The target is subunit TFB5 of the general transcription and DNA repair factor IIH, from Chlorella: MVQATHGVLITGDVVLIEFIRSLNEEQPPKERFIIKDLGEKNLFIKDKKVEFVQKKVAEWQQSLRFEPKKDQQQQQQQ

The starting binder is a nanobody of 124 residues: QVQLVESGGGLVQAGGSLRLSCAASGRTFFLYAVGWFRQAPGKEREFVAAISALGDSTYYADSVKGRFTISRDNAKNTVYLQMNSLKPEDTAVYYCAALLIPRDPSSPEDYHYWGQGTQVTVSS

The two are predicted to dock like this:
């Protein structure tokens, strides 16, 4: 009996998809999460890793600028 | 995979300038933030400067601010460290390193890929 592989299709621009590929290659082999590379804008990834990937994408997007958040904190609230 | 090779080190008199290069292999280098670190004999590896993947954000150690400038040319897969007003205290082996998600660009433990280093010696 063949068990179905659970996964999620990630669709994005070329830069985002290349980031996710690079992230996958940096994981230990046991932690790699791309099931199928579907071209420049699509990846099929392990469903158990979706939250991990989302967190890493968010961290990456925040890191595109090296702004010191402590030194540049806005004091909007008192 | 990213491989990094530093060049441009050498001997220079105090007050002089050098430009270091960090040449990278791999088509995904443009995704990586790059940091320069240095290590003098008997000392721990010290952060020098970092540049974001897009090259629009930089961060410097206080000891080099105003003297060193980090830049990158993604078309050439190369990051540069322009070192001006060099002091004997700048003498060290300089390493470039690459990091995909820079949480703390000054922390060497976060960097995944490292070059072999290039020696910079500043004489009085």
């Amino acid at each position: 009996m063949v068990q179905a592989t659970h996964g999620v299709l990630i669709t994005g621009d070329v830069v985002l998809i290349e980031f996710i590929r690079s992230l996958n290659e940096e994981q230990p082999p046991k932690e790699r999460f791309i099931i199928k590379d579907l071209g420049e804008k699509n990846l099929f990834i392990k469903d158990k890793k979706v939250e991990f990937v989302q967190k890493k994408v968010a961290e990456w997007q925040q890191s595109l600028r090296f702004e010191p958040k402590k030194d540049q904190q806005q004091q909007q609230q008192q | 995979q990213v491989q990094l090779v530093e060049s441009g080190g050498g001997l220079v008199q105090a007050g002089g300038s050098l430009r270091l290069s960090c040449a990278a292999s791999g088509r995904t280098f443009f995704l990586y933030a790059v940091g320069w670190f240095r290590q003098a004999p008997g000392k721990e590896r010290e952060f020098v400067a970092a540049i974001s993947a897009l090259g629009d954000s930089t961060y410097y150690a206080d000891s080099v601010k105003g003297r060193f400038t980090i830049s990158r040319d993604n078309a050439k897969n190369t990051v540069y460290l322009q070192m001006n007003s060099l002091k004997p205290e700048d003498t060290a082996v300089y390493y470039c390193a690459a990091l995909l998600i820079p949480r703390d660009p000054s922390s060497p433990e976060d960097y995944h890929y490292w070059g072999q280093g290039t020696q910079v010696t500043v004489s009085s």

The target site is mostly helical. One stretch supplies Val15, Glu18, Phe19, Ser22, Leu23, Glu25 and Glu26, and another supplies Lys56, Glu59, Trp60, Ser63 and Leu64, followed by Arg65 and Phe66 in a loop.

Every structure and effect here is computed, and none has been confirmed by experiment. Numbering is sequential along each chain and follows no antibody scheme. Each step alters the template, meaning the best design so far. At first this is the starting nanobody, which has no reliable modelled position on the target.

## Step 1: position 57

What does asparagine in place of Ser57 do in the binder's CDR2 loop?

Result: Predicted affinity decreases. The swap trades a small hydroxyl for a longer amide, but neither version docks convincingly, so no contact explains the drop.

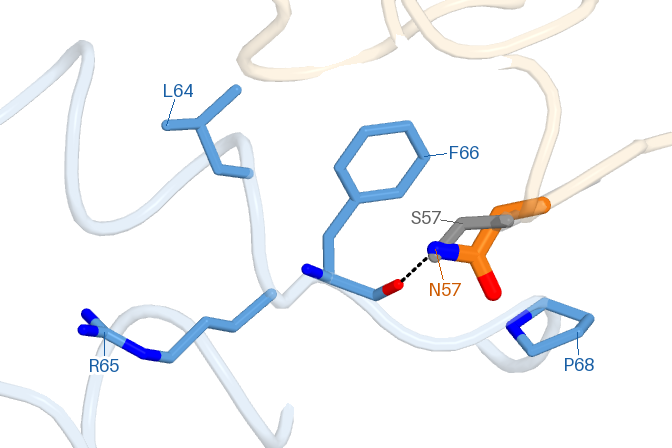
Asparagine in place of Ser57, shown with target Leu64, Arg65 and Phe66, with the old side chain gray, the new one orange and the target blue. Throughout, dashed lines are the polar contacts of just the one model drawn; a bond that most other predictions lack is treated as absent in the text.

## Step 2: position 100

How does CDR3 respond to asparagine in place of Leu100?

Result: The design is predicted to bind worse. Asparagine is close to leucine in size but polar. Losing hydrophobic surface may be the cost, though the docking is too uncertain to show it.

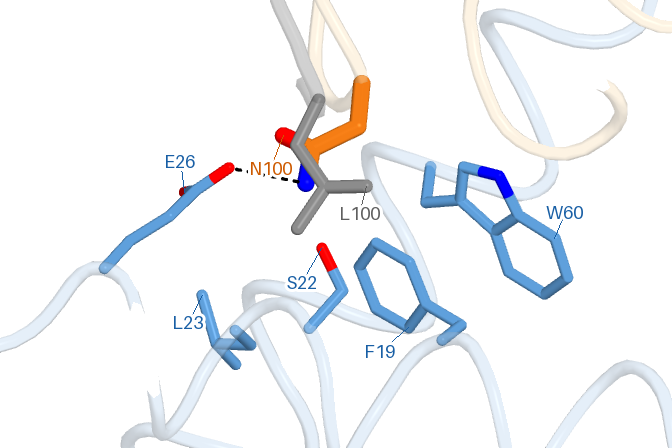
Asparagine in place of Leu100, with target Phe19, Ser22, Leu23 and Glu26.

## Step 3: position 100

What about isoleucine in place of Leu100?

Result: Computed binding goes down. The pose is again unsettled. Isoleucine is as hydrophobic as leucine but branches nearer the backbone, which suggests that shape matters here.

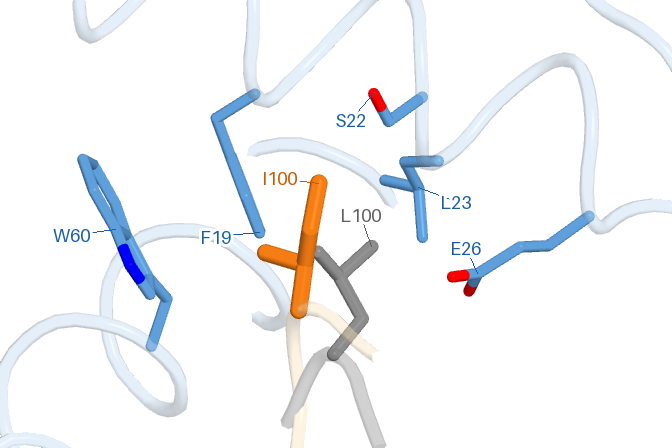
Isoleucine in place of Leu100, with target Phe19, Ser22, Leu23 and Glu26.

## Step 4: position 100

How does the smaller valine fare in place of Leu100?

Result: It is inferior by the score. There are no dependable contacts to compare, but the three replacements together suggest a preference for leucine's particular reach and nonpolar tip.

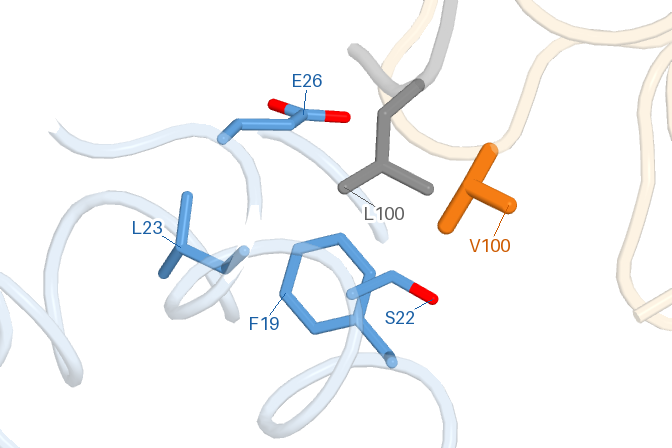
Valine in place of Leu100, with target Phe19, Ser22, Leu23 and Glu26.

## Step 5: position 113

What follows from serine in place of Tyr113, at the end of CDR3?

Result: The predicted effect is negative. Serine keeps a hydroxyl but lacks the ring that holds it far from the backbone. With both poses uncertain, lost reach is only a possible reason.

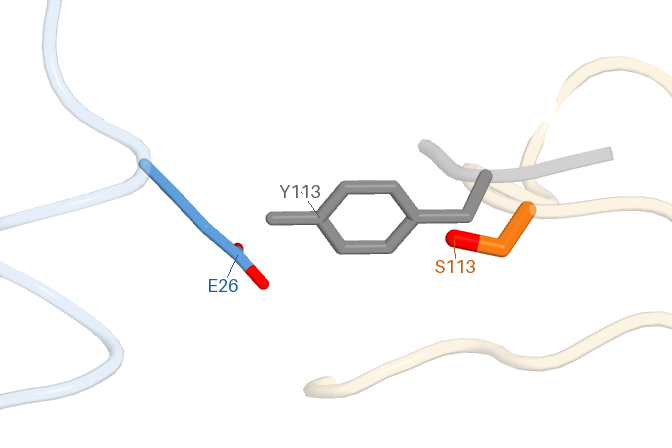
Serine in place of Tyr113, with target Glu26.

## Step 6: position 51

Does phenylalanine in place of Ile51 change anything in CDR2?

Result: Predicted affinity stays about level. The larger ring seems tolerated, yet it brings no settled pose, and the template keeps isoleucine.

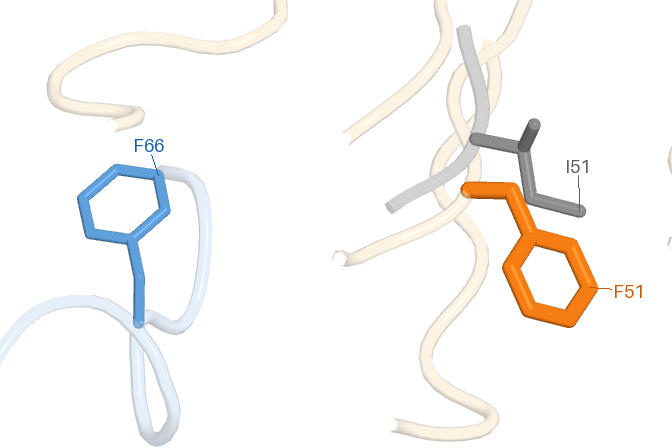
Phenylalanine in place of Ile51, with target Phe66.

## Step 7: position 32

In CDR1, what is the effect of glutamine in place of Tyr32?

Result: Computed binding goes down. Glutamine can still form hydrogen bonds, but it is flexible and has no aromatic face. Neither model is firm enough to say which difference counts.

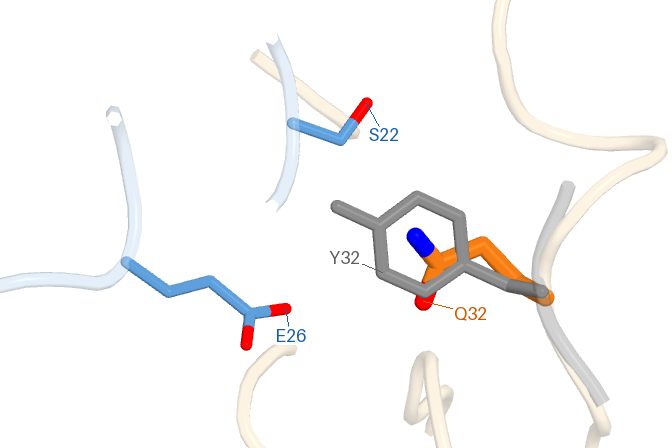
Glutamine in place of Tyr32, with target Ser22 and Glu26.

## Step 8: positions 31, 103 and 113

What happens with glycine in place of Leu31 in CDR1, together with serine in place of Arg103 and tryptophan in place of Tyr113 in CDR3?

Result: The combination is predicted to bind worse. It removes a hydrophobic side chain, drops a positive charge and enlarges a ring. The docking remains doubtful, and no single swap can be blamed.

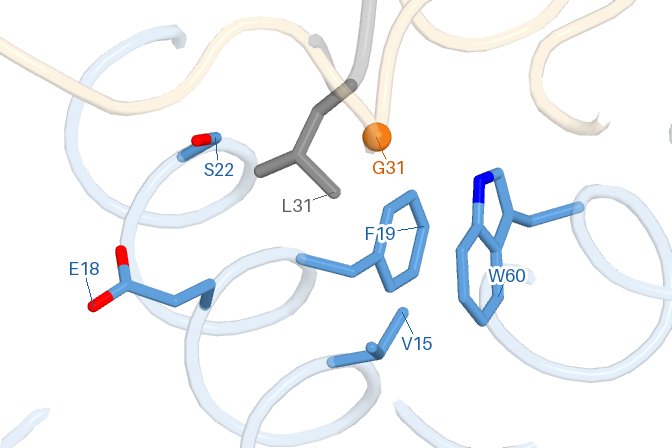
Glycine in place of Leu31, with target Glu18, Phe19 and Trp60.

## Step 9: position 103

What does lysine in place of Arg103 do in CDR3?

Result: Computed binding is essentially unchanged. Lysine keeps the positive charge and forms a salt bridge with target Glu59, whereas the arginine version has no trustworthy pose. A plausible contact does not guarantee a better design, and arginine stays.

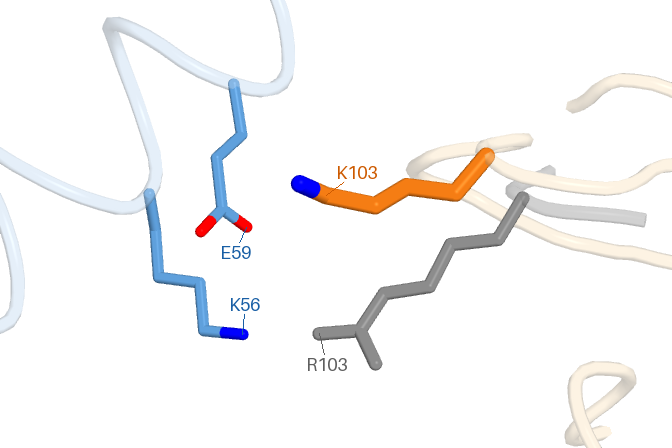
Lysine in place of Arg103, with target Lys56 and Glu59.

## Step 10: position 52

How does CDR2 take aspartate in place of Ser52?

Result: Predicted affinity decreases. A small neutral side chain becomes a charged one, which is harder to bury. That may be the reason, but neither version offers reliable contacts to check.

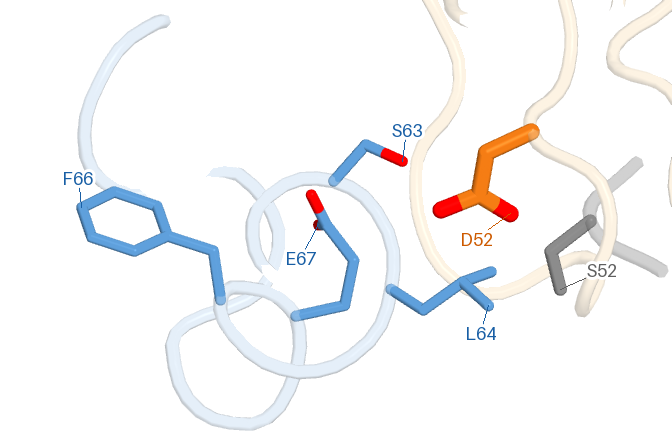
Aspartate in place of Ser52, with target Ser63, Leu64, Phe66 and Glu67.

## Step 11: positions 57, 101 and 113

What comes of leucine in place of Ser57 in CDR2, with leucine in place of Ile101 and arginine in place of Tyr113 in CDR3?

Result: This design is inferior by the score. Added bulk, shifted branching and a new charge arrive together, and the uncertain pose cannot separate their effects. The starting nanobody is still the template.

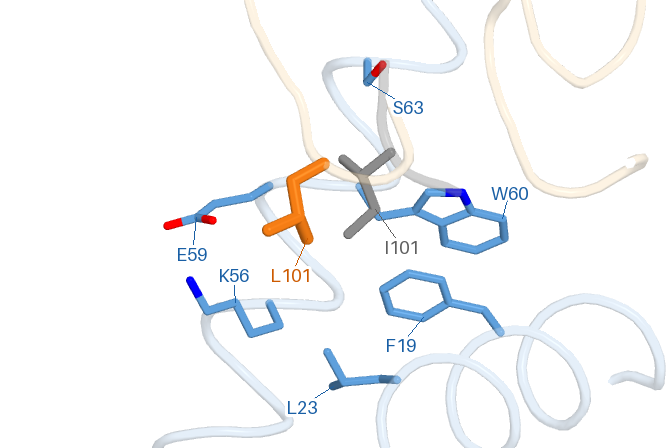
Leucine in place of Ile101, with target Phe19, Lys56, Glu59 and Trp60.

## Step 12: position 112

What does arginine in place of His112 do in CDR3?

Result: Predicted affinity increases. The histidine version has no settled pose, while Arg112 rests against target Glu26. A long, positive side chain plausibly suits this acidic spot, although no salt bridge appears in this model. Arg112 joins the template.

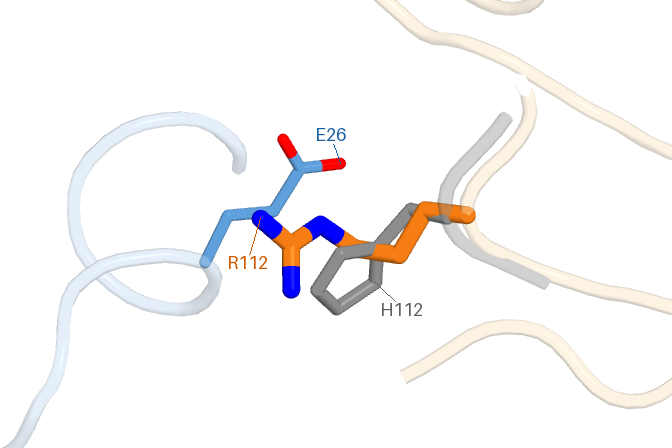
Arginine in place of His112, with target Glu26.

## Step 13: position 113

Next door, how does histidine do in place of Tyr113?

Result: The predicted effect is about neutral. Tyrosine only grazes target Glu26, and histidine forms a hydrogen bond to it. Meanwhile binder Phe30 loses its packing on target Val15, so gain and loss may cancel. The template retains tyrosine.

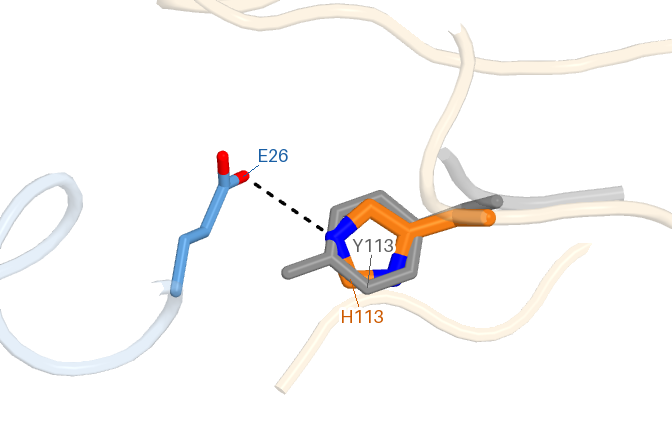
Histidine in place of Tyr113, with target Glu26.

## Step 14: position 28

What is the effect of isoleucine in place of Thr28 in CDR1?

Result: The design is predicted to bind worse. Threonine brushes target Glu18 and Ser22, and with isoleucine the pose becomes unreliable. Those polar neighbours may suit a hydroxyl better than a hydrocarbon, though such light contacts hardly explain the whole change.

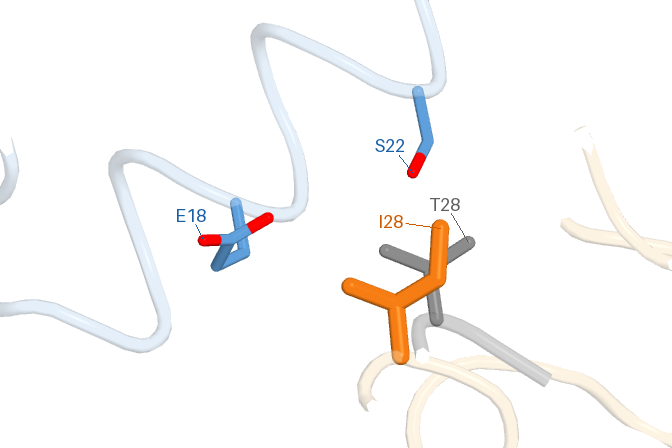
Isoleucine in place of Thr28, with target Glu18 and Ser22.

## Step 15: position 55

What happens in CDR2 with leucine in place of Gly55?

Result: Computed binding goes up sharply. Glycine has no side chain and makes no consistent contact, whereas leucine packs against target Leu64. Binder Ser52 now also meets Leu64, binder Leu54 settles on target Trp60, and binder Arg112 gains a hydrogen bond to the backbone of target Glu26. Binder Ala33 loses its contact with target Phe66.

Covering this hydrophobic patch seems to seat the whole nanobody better. Leu55 is carried forward alongside Arg112.

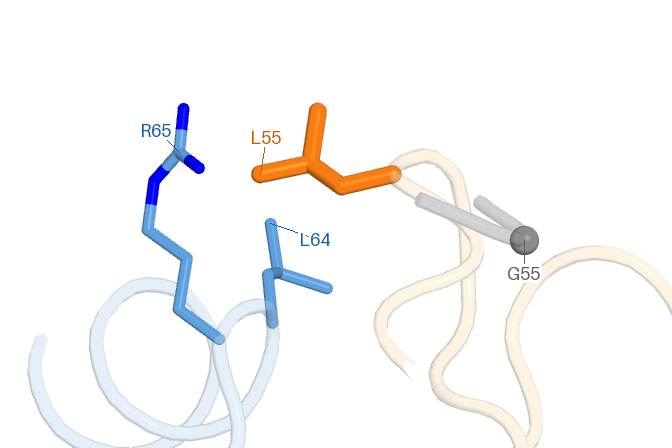
Leucine in place of Gly55, with target Leu64 and Arg65 and the old binder laid onto the new pose.

## Step 16: positions 54, 59 and 99

What do isoleucine in place of Leu54 and leucine in place of Tyr59 in CDR2 do, along with isoleucine in place of Leu99 in CDR3?

Result: The trio is superior by the score. Ile54 packs on target Trp60 and Leu64, as leucine does. Binder Leu59 only skims target Phe66, where tyrosine packs against it, and position 99 has no steady contact in either form. Farther off, binder Arg112 gains a salt bridge with target Glu26.

The local contacts do not explain the gain. A subtle adjustment of the loops is possible, but no swap can be credited alone. All three enter the template.

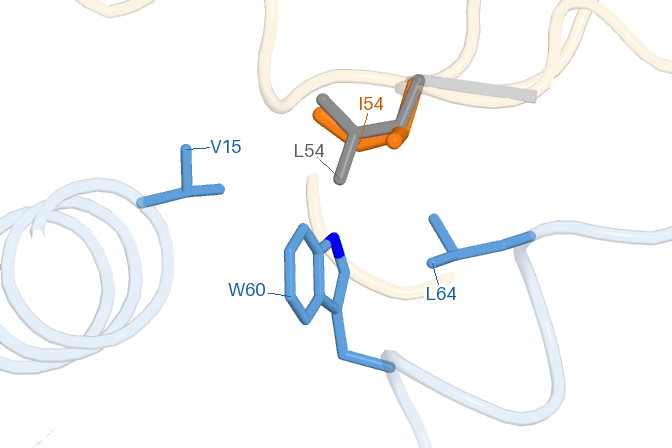
Isoleucine in place of Leu54, with target Val15, Trp60 and Leu64.

## The final design

The best design overall carries Ile54, Leu55, Leu59, Ile99 and Arg112. It has a confidently modelled interface and is predicted to bind far better than the start: QVQLVESGGGLVQAGGSLRLSCAASGRTFFLYAVGWFRQAPGKEREFVAAISAILDSTLYADSVKGRFTISRDNAKNTVYLQMNSLKPEDTAVYYCAAILIPRDPSSPEDYRYWGQGTQVTVSS

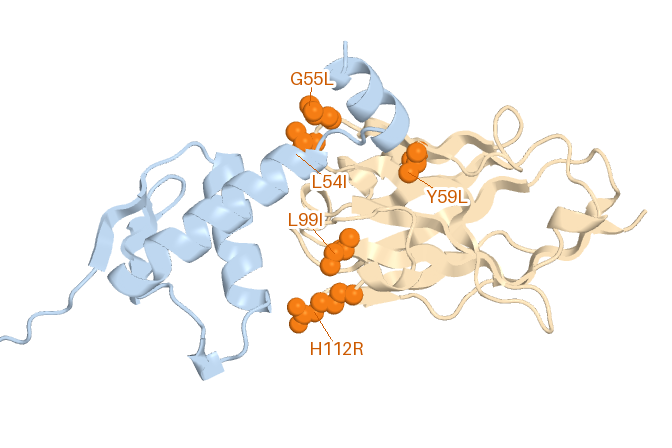
The whole final complex, with the target pale blue, the binder pale orange and the side chains that differ from the start as orange spheres.

## What this target wants

The predictions favor hydrophobic cover across both helical stretches. Binder Leu55, the largest gain from one swap, lies on target Leu64 and Arg65, beside Ile54 on Trp60 and Leu64. Binder Leu31, Leu100 and Ile101 all pack on target Phe19, with Leu31 and Ile101 also reaching Trp60, and binder Phe30 covers Val15. Leu100 additionally touches target Ser22, Leu23 and Glu26, a close fit that may explain why even similar side chains fare worse.

Around target Phe66, the models favor small residues. Binder Ala50, Ser52, Ser57 and Pro105 pack on its ring, while Ser52 and Ser57 form hydrogen bonds to the target backbone at Leu64 and Phe66, respectively. Aspartate at 52 and asparagine at 57 may disturb these short-range bonds.

At the acidic residues, the predictions favor positive charges and hydrogen bond donors. Binder Arg27 pairs with target Glu18. Target Glu26 takes a salt bridge from binder Arg112 and hydrogen bonds from Tyr32 and Tyr113. Histidine is tolerated at 113, while serine there and glutamine at 32 lower computed binding, perhaps because a ring helps position the donor. Binder Arg103 lies near the like charge of target Lys56, and lysine, tried on the starting design, offers no advantage.

By these predictions, a binder should avoid replacing Leu100 with asparagine, isoleucine or valine, enlarging the two CDR2 serines, making position 28 hydrophobic, or removing the rings that face target Glu26.